The target is a MarR family transcriptional regulator from Methanobrevibacter.

Target sequence: MGLEDEENVPTIPFISTIHRKYGIFLNHNMKDYNLSFGQYPILIRLYDEGPSTQQNLAKIFQLNESTITRALNKLEEKEYIEKHPDYENKRKNYVKVTPKGAKIAKEVMDYDEQWDKICSENLSEKEFEEFKTTLKKIYSTIVKREEK

Starting binder: MLEKAKELVYEIAENIDDEEKTNELSEELLDIIKNKLSADELAELFKVFIEVAKENGGKILYGAGGAVYFKLYELASAIDDDASKLFEEFEENQ

In silico complex, binder last:
């Protein structure tokens, strides 16, 4: 018996299940690119938005210094990023995507769109756009509560 | 902090039927995971969480424990390539 067969189910079991299935989908598709669930968004951010400091990446992804350093070292070992020290101000050491990393990022950036196609397979374009609009409102509500 | 985090995982599993208690424990654990563990400690904690979840029949994933699980996986997979294998193996058996 699935969640969809139960009356008055709250939202969180659906969200949790869909998120777990996304994780499995991403793991499967990232194997050929030597990327992990946690590494993928860092690479895409650097590709999309350009170079960033290690400190700023830690802030964006809500990672402590040890964790962001180790994650970036993994991406550097794979030659997907490179680090550029600022010898005058070490707080401004920054990270950028390599040509190899950019090629990988370009090839994998469509997987979130592919996931959206799977999710919307039985929805009209209008239904899916309305869903995304509603989701953004919920997201904004939750983020505002954390700021308080 | 790793040993404290492990204790919290065990306590959540032991108190799974007490929603108020598990919410409190999960909030404390989430703060530790986000702010107070090294990369090596995060990787180790993820292994511990998975083992507890297996012994617990997956019940620790309900409610607040599920939020901890996913945040821990996100962090562990960023720094430990083997975390993805552990995640996939566990999820295939749920």
């Amino acid at each position: 018996m699935g969640l969809e067969d139960e009356e008055n189910v709250p939202t969180i079991p659906f969200i949790s299940t869909i998120h777990r299935k996304y994780g499995i989908f991403l793991n499967h598709n990232m194997k050929d690119y030597n990327l992990s669930f946690g590494q993928y968004p860092i690479l895409i951010r650097l590709y999309d938005e350009g170079p960033s400091t290690q400190q700023n990446l830690a802030k964006i992804f809500q990672l402590n210094e040890s964790t962001i350093t180790r994650a970036l070292n993994k991406l550097e070992e794979k030659e997907y990023i490179e680090k550029h020290p600022d010898y005058e101000n070490k707080r401004k050491n920054y990270v950028k995507v390599t040509p190899k990393g950019a090629k990988i990022a370009k090839e994998v950036m469509d997987y979130d769109e592919q996931w959206d196609k799977i999710c919307s397979e039985n929805l009209s374009e209008k239904e899916f756009e309305e869903f995304k609009t509603t989701l953004k409102k919920i997201y904004s509500t939750i983020v505002k509560r954390e700021e308080k | 902090m790793l040993e404290k985090a492990k204790e919290l995982v065990y306590e959540i599993a032991e108190n799974i039927d007490d929603e108020e208690k598990t919410n409190e424990l999960s909030e404390e654990l989430l703060d530790i995971i986000k702010n107070k563990l090294s990369a090596d400690e995060l990787a180790e904690l993820f292994k511990v969480f998975i083992e507890v979840a297996k012994e617990n029949g997956g019940k620790i994933l309900y409610g607040a424990g599920g939020a901890v699980y996913f945040k821990l996986y996100e962090l562990a997979s960023a720094i430990d390539d083997d975390a993805s294998k552990l995640f996939e193996e566990f999820e295939e058996n749920q």

All structures and changes in binding described here are computer predictions, not laboratory measurements.

What does A78R/F87Y do to the starting binder?

It is computed to be strongly unfavorable, with no reliable bound structure. The binder's Ala78, in helix 4, normally lies against target Gly38 and makes a backbone hydrogen bond with target Gln39, while Phe87, in helix 5, rests on target Gly23 and Ile24. Arginine may be too large for the alanine's place, but neither mutation is tested alone.

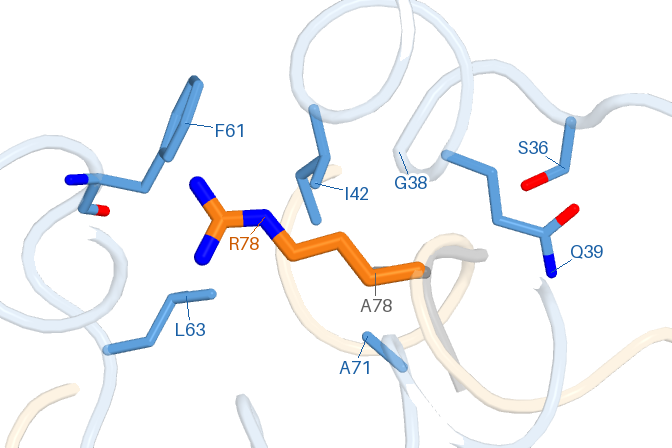
A78R laid onto the earlier pose near target Gly38 and Gln39, with the old side chain gray, the new one orange and target residues blue. In every panel, a dashed line is a polar contact in that particular model; a bond that most other predictions lack is treated as absent in the text.

How does L37K/A78Q fare?

This pair is also computed to be very unfavorable, and its placement is uncertain. The binder's loop residue Leu37 bonds to target Asn64 through its backbone, which lysine could also do. That casts more suspicion on the longer side chain at 78.

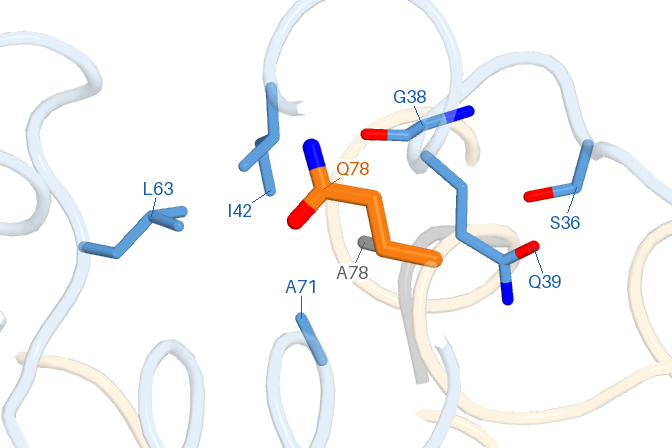
A78Q laid onto the earlier pose near target Gly38 and Gln39.

What happens with K36Q/S77I/E88N?

The variant is computed to be highly unfavorable and finds no dependable binding position. Binder Lys36 only grazes target Asn64, but Ser77 hydrogen-bonds with target Ser36 and Gly38, and Glu88 engages target His28 and Lys31. Isoleucine lacks serine's hydroxyl and asparagine lacks glutamate's charge, so either could contribute.

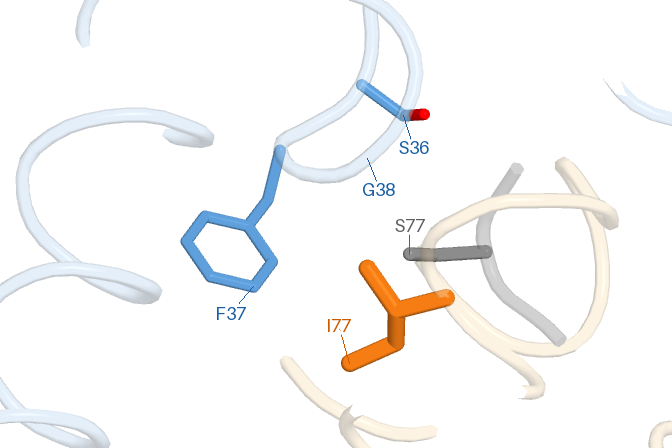
S77I beside target Ser36, Phe37 and Gly38.

And F70V/S77D?

It is computed to be sharply unfavorable, again without a trustworthy complex. Binder Phe70 covers target His19 and Arg20, which valine may be too short to reach. Aspartate at 77 cannot donate a hydrogen bond as serine does, and brings a charge close to the target's backbone.

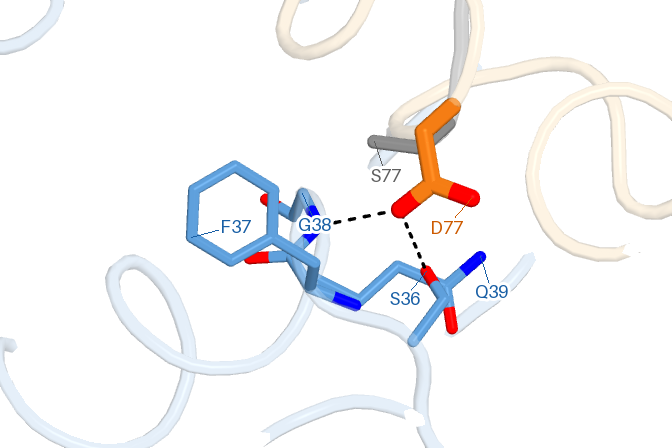
S77D beside target Ser36, Phe37, Gly38 and Gln39.

What comes of N35S/A78L/E91D?

Together they are computed to be unfavorable, though less severely, and the bound arrangement remains unclear. Binder Asn35 hardly meets target Asn64, whereas Glu91 lies on target Ile24 and forms a salt bridge with target Arg20. Aspartate shortens that reach, and leucine adds bulk at 78.

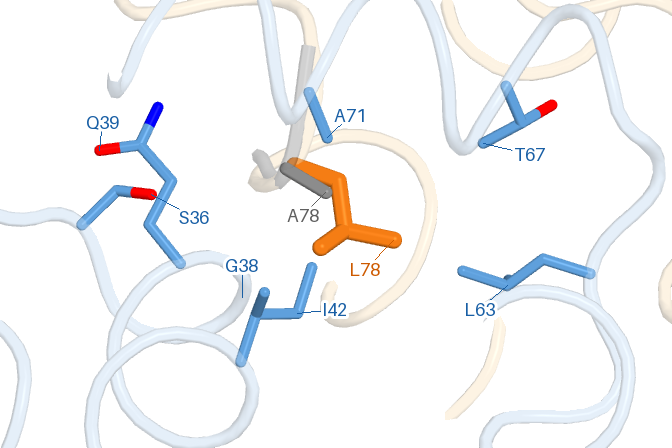
A78L near target Gly38, Gln39 and Leu63.

How about L75I/A78D?

The change is computed to be heavily unfavorable, with no convincing docked structure. Binder Leu75 sits against target Leu63, and isoleucine's different branching could disturb that fit. Positive, neutral, hydrophobic and negative replacements for Ala78 have now all appeared in poorer variants, suggesting a limit on size.

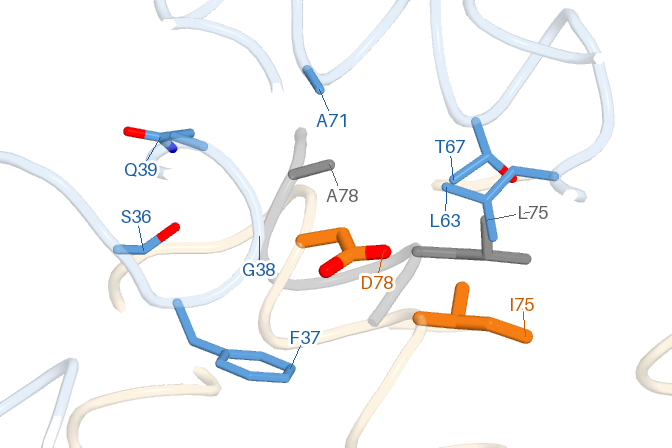
A78D and L75I near target Gly38, Gln39 and Leu63.

What is the effect of V9I/S84D?

It is computed to be strongly favorable, and this variant becomes the working design. Binder Ser84, in helix 5, only brushed the target. Asp84 settles against target Asn27 and Ser36 and hydrogen-bonds to the backbone of target Phe37, where a carboxylate is a natural partner for an amide NH. Binder Ser77 also gains hydrogen bonds to target Ser36 and Phe37.

Position 9, in helix 1, has no lasting target contact before or after. Asp84 is thus the likelier cause, although an indirect effect of Ile9 is possible.

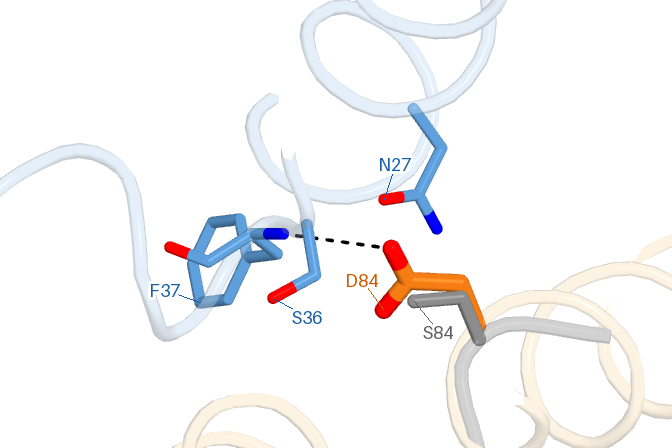
S84D beside target Asn27, Ser36 and Phe37.

Where does S77G/Q94F lead?

Against the new working design, it is computed to be very unfavorable, and the binder cannot be placed reliably. Its terminal Gln94 had no regular target contact. Glycine at 77 removes the hydroxyl serving target residues 36 to 38 and may loosen the helix, so smallness alone seems insufficient here.

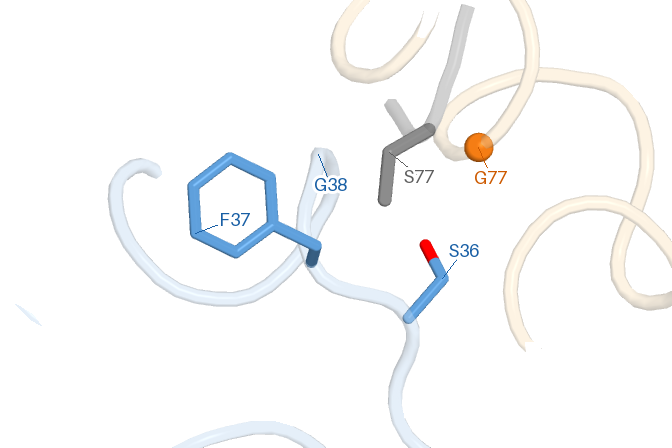
S77G beside target Ser36, Phe37 and Gly38.

What does A39P/F70M bring?

The pair is computed to be favorable, and both mutations join the working design. Binder Pro39, in helix 3, gives up alanine's backbone hydrogen bond to target Ser66 and instead nestles against that residue and target Arg70. Met70 touches target His19, Arg20 and Phe37, as phenylalanine did.

Elsewhere, binder Lys34 gains hydrogen bonds to target Gln62 and Asn64, and Leu61 meets target Arg20, while Tyr73 loses its bond to target Asn27. Rigid proline and flexible methionine may let the binder seat better, but their contributions cannot be separated.

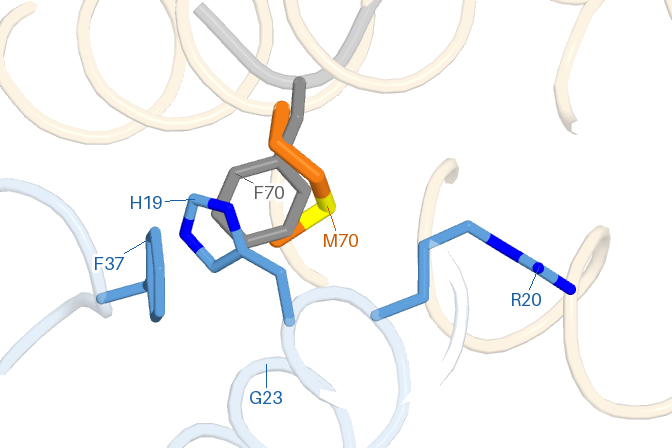
F70M among target His19, Arg20, Gly23 and Phe37.

How does M70K/E91F compare?

This variant is computed to be highly unfavorable. Binder Lys70 keeps only target His19 of methionine's three partners, perhaps because its charge sits poorly near target Arg20. Phe91 touches that arginine but loses the salt bridge and the contact with target Ile24. Binder Lys34 also loses both hydrogen bonds.

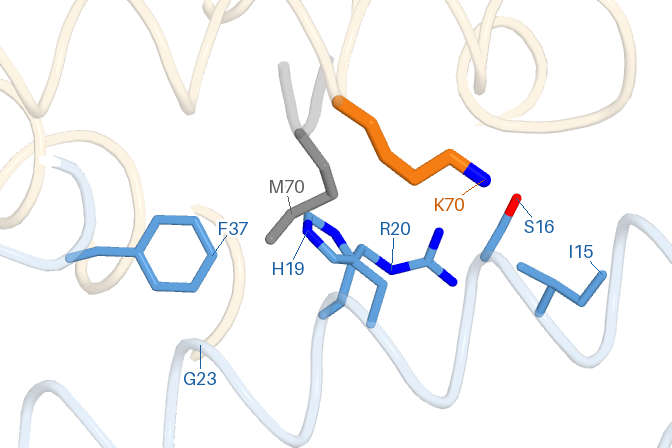
M70K near target His19, Arg20 and Phe37.

What follows from P39E/D40Y/Y69T?

The trio is computed to be sharply unfavorable. Binder Glu39 forms a salt bridge with target Arg70, but Tyr40 forfeits the one aspartate made, and proline's packing disappears. Thr69 scarcely reaches target Arg20, which tyrosine lay against. Relocating the salt bridge apparently cannot make up for the lost packing.

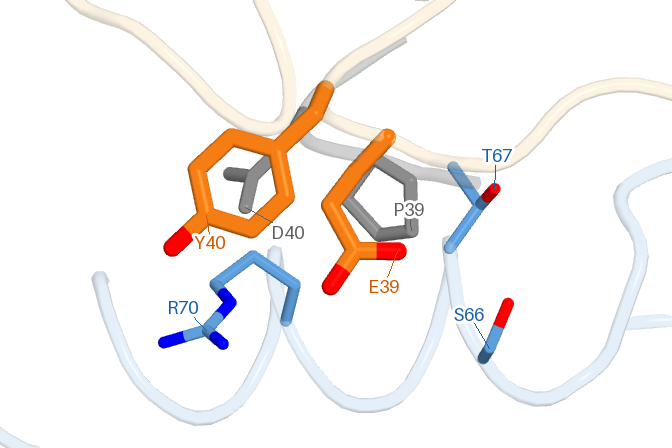
P39E and D40Y near target Ser66, Thr67 and Arg70.

And P39R/A78Q/D81E?

It is computed to be strongly unfavorable and yields no credible complex. Arginine at 39 would face the like charge of target Arg70, and glutamine again enlarges position 78. Glutamate lengthens the binder's loop residue Asp81, which bonded to target Gln39 and Lys78. Any of these could be responsible.

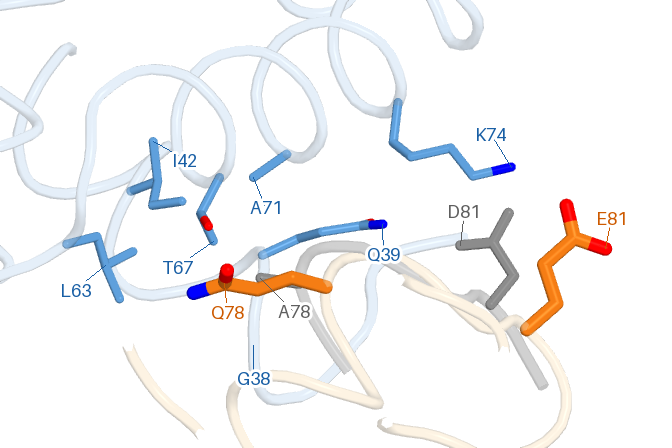
A78Q and D81E near target Gly38, Gln39 and Lys74.

What happens with E74M/F87Y/E88N?

The combination is computed to be favorable and becomes the working design. Binder Met74 keeps glutamate's contact with target Phe37 and adds Gly38, plausibly a better match for this nonpolar patch. Tyr87 retains the ring's contacts with target Gly23 and Ile24, and adds packing and a hydrogen bond to the backbone of target Arg20. Asn88 trades a salt bridge with target Lys31 for a hydrogen bond to target Asn27.

Binder Tyr73 regains its bond to target Asn27, and Asp81 exchanges target Gln39 for Lys74. F87Y and E88N each appeared in a poorer variant earlier, which points toward their companions there, though the surrounding sequence has also changed.

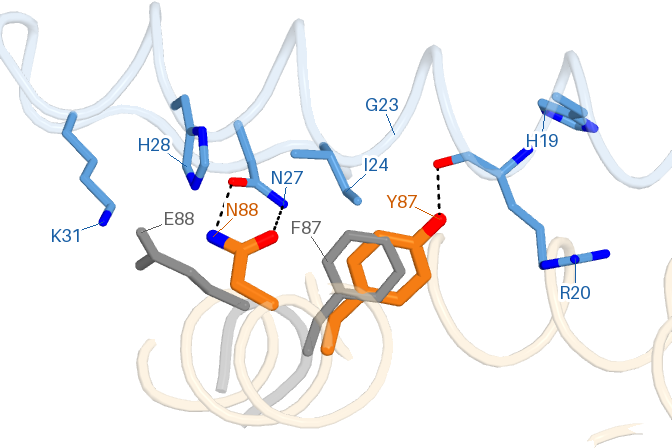
F87Y and E88N near target Arg20, Gly23, Ile24, Asn27 and Lys31.

How does L61K/S77K/E91D fare?

It is computed to be very unfavorable, leaving the binding position unresolved. Binder Leu61 rested on target Arg20, where lysine risks repulsion and the shorter Asp91 may weaken the salt bridge. Lysine at 77 is probably too long for serine's close network of hydrogen bonds.

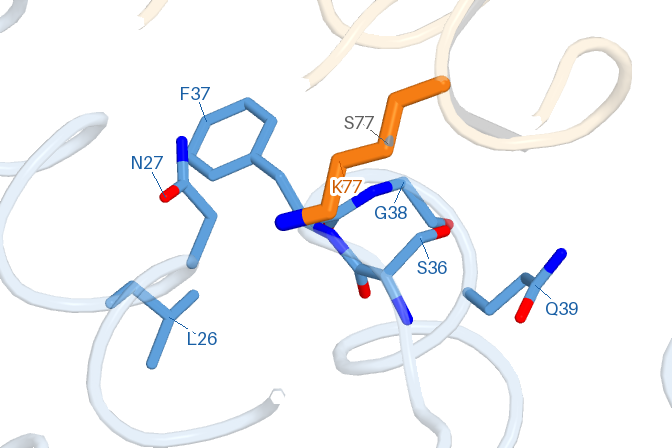
S77K laid onto the earlier pose near target Ser36, Phe37 and Gly38.

What does K34A/D81V/E91M do?

These mutations are computed to be heavily unfavorable. Binder Ala34 keeps the backbone bond to target Asn64 but loses the bond to target Gln62. Val81 abandons salt bridges with target Lys74 and Lys78, and Met91 still touches target Arg20 and Ile24 but cannot pair charges. The packing that remains seems no substitute for the lost polar contacts.

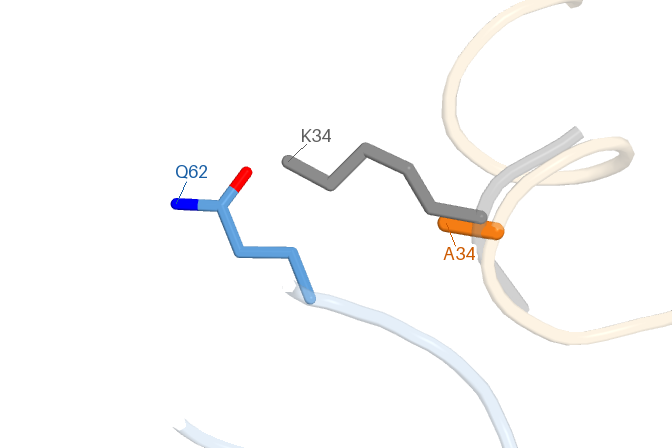
K34A near target Gln62.

What comes of Y73H/Y87Q/N88V?

The variant is computed to be highly unfavorable. Binder His73 stays against target Phe37 and Val88 meets target Ile24, but both hydrogen bonds to target Asn27 vanish. Gln87 still bonds to the backbone of target Arg20, yet packs only against Ile24, suggesting that tyrosine's ring matters as well as its hydroxyl. Binder Lys34 loses its bonds too, and a few new contacts elsewhere do not compensate.

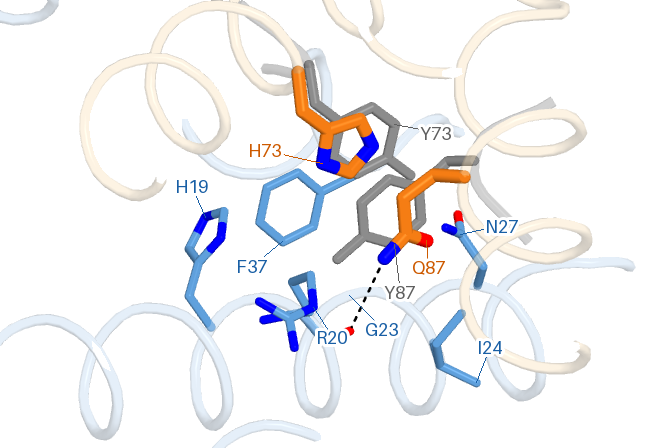
Y87Q and Y73H near target Arg20, Ile24, Asn27 and Phe37.

Which design comes out best?

It is the one carrying V9I/A39P/F70M/E74M/S84D/F87Y/E88N, computed to be far more favorable than the start and modelled with a confident interface.

Final binder: MLEKAKELIYEIAENIDDEEKTNELSEELLDIIKNKLSPDELAELFKVFIEVAKENGGKILYGAGGAVYMKLYMLASAIDDDADKLYNEFEENQ

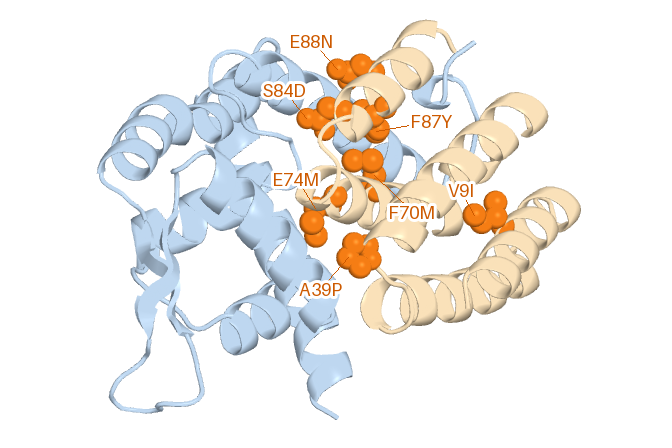
The final complex, with the target pale blue, the binder pale orange and side chains that differ from the start as orange spheres.

What does this target want from a binder?

Since mutations always came in groups, each preference is an inference. The predictions favor a close fit along the target's Ser36 to Gln39 loop, with serine at binder position 77, a small alanine at 78 and aspartate at 84. They favor methionines at 70 and 74 against target Phe37, tyrosine at 87 across target Arg20, Gly23 and Ile24, and hydrogen bonds from Tyr73 and Asn88 to target Asn27.

Acidic residues suit the target's positive charges, with binder Asp40 facing Arg70, Asp81 facing Lys74 and Lys78, and Glu91 facing Arg20. Binder Lys34 and Pro39 complete the interface along target Gln62 to Arg70.

The predictions argue against enlarging Ala78, replacing Ser77, placing positive charges near target Arg20 or Arg70, and trading salt bridges or hydrogen bonds for hydrophobic contact alone.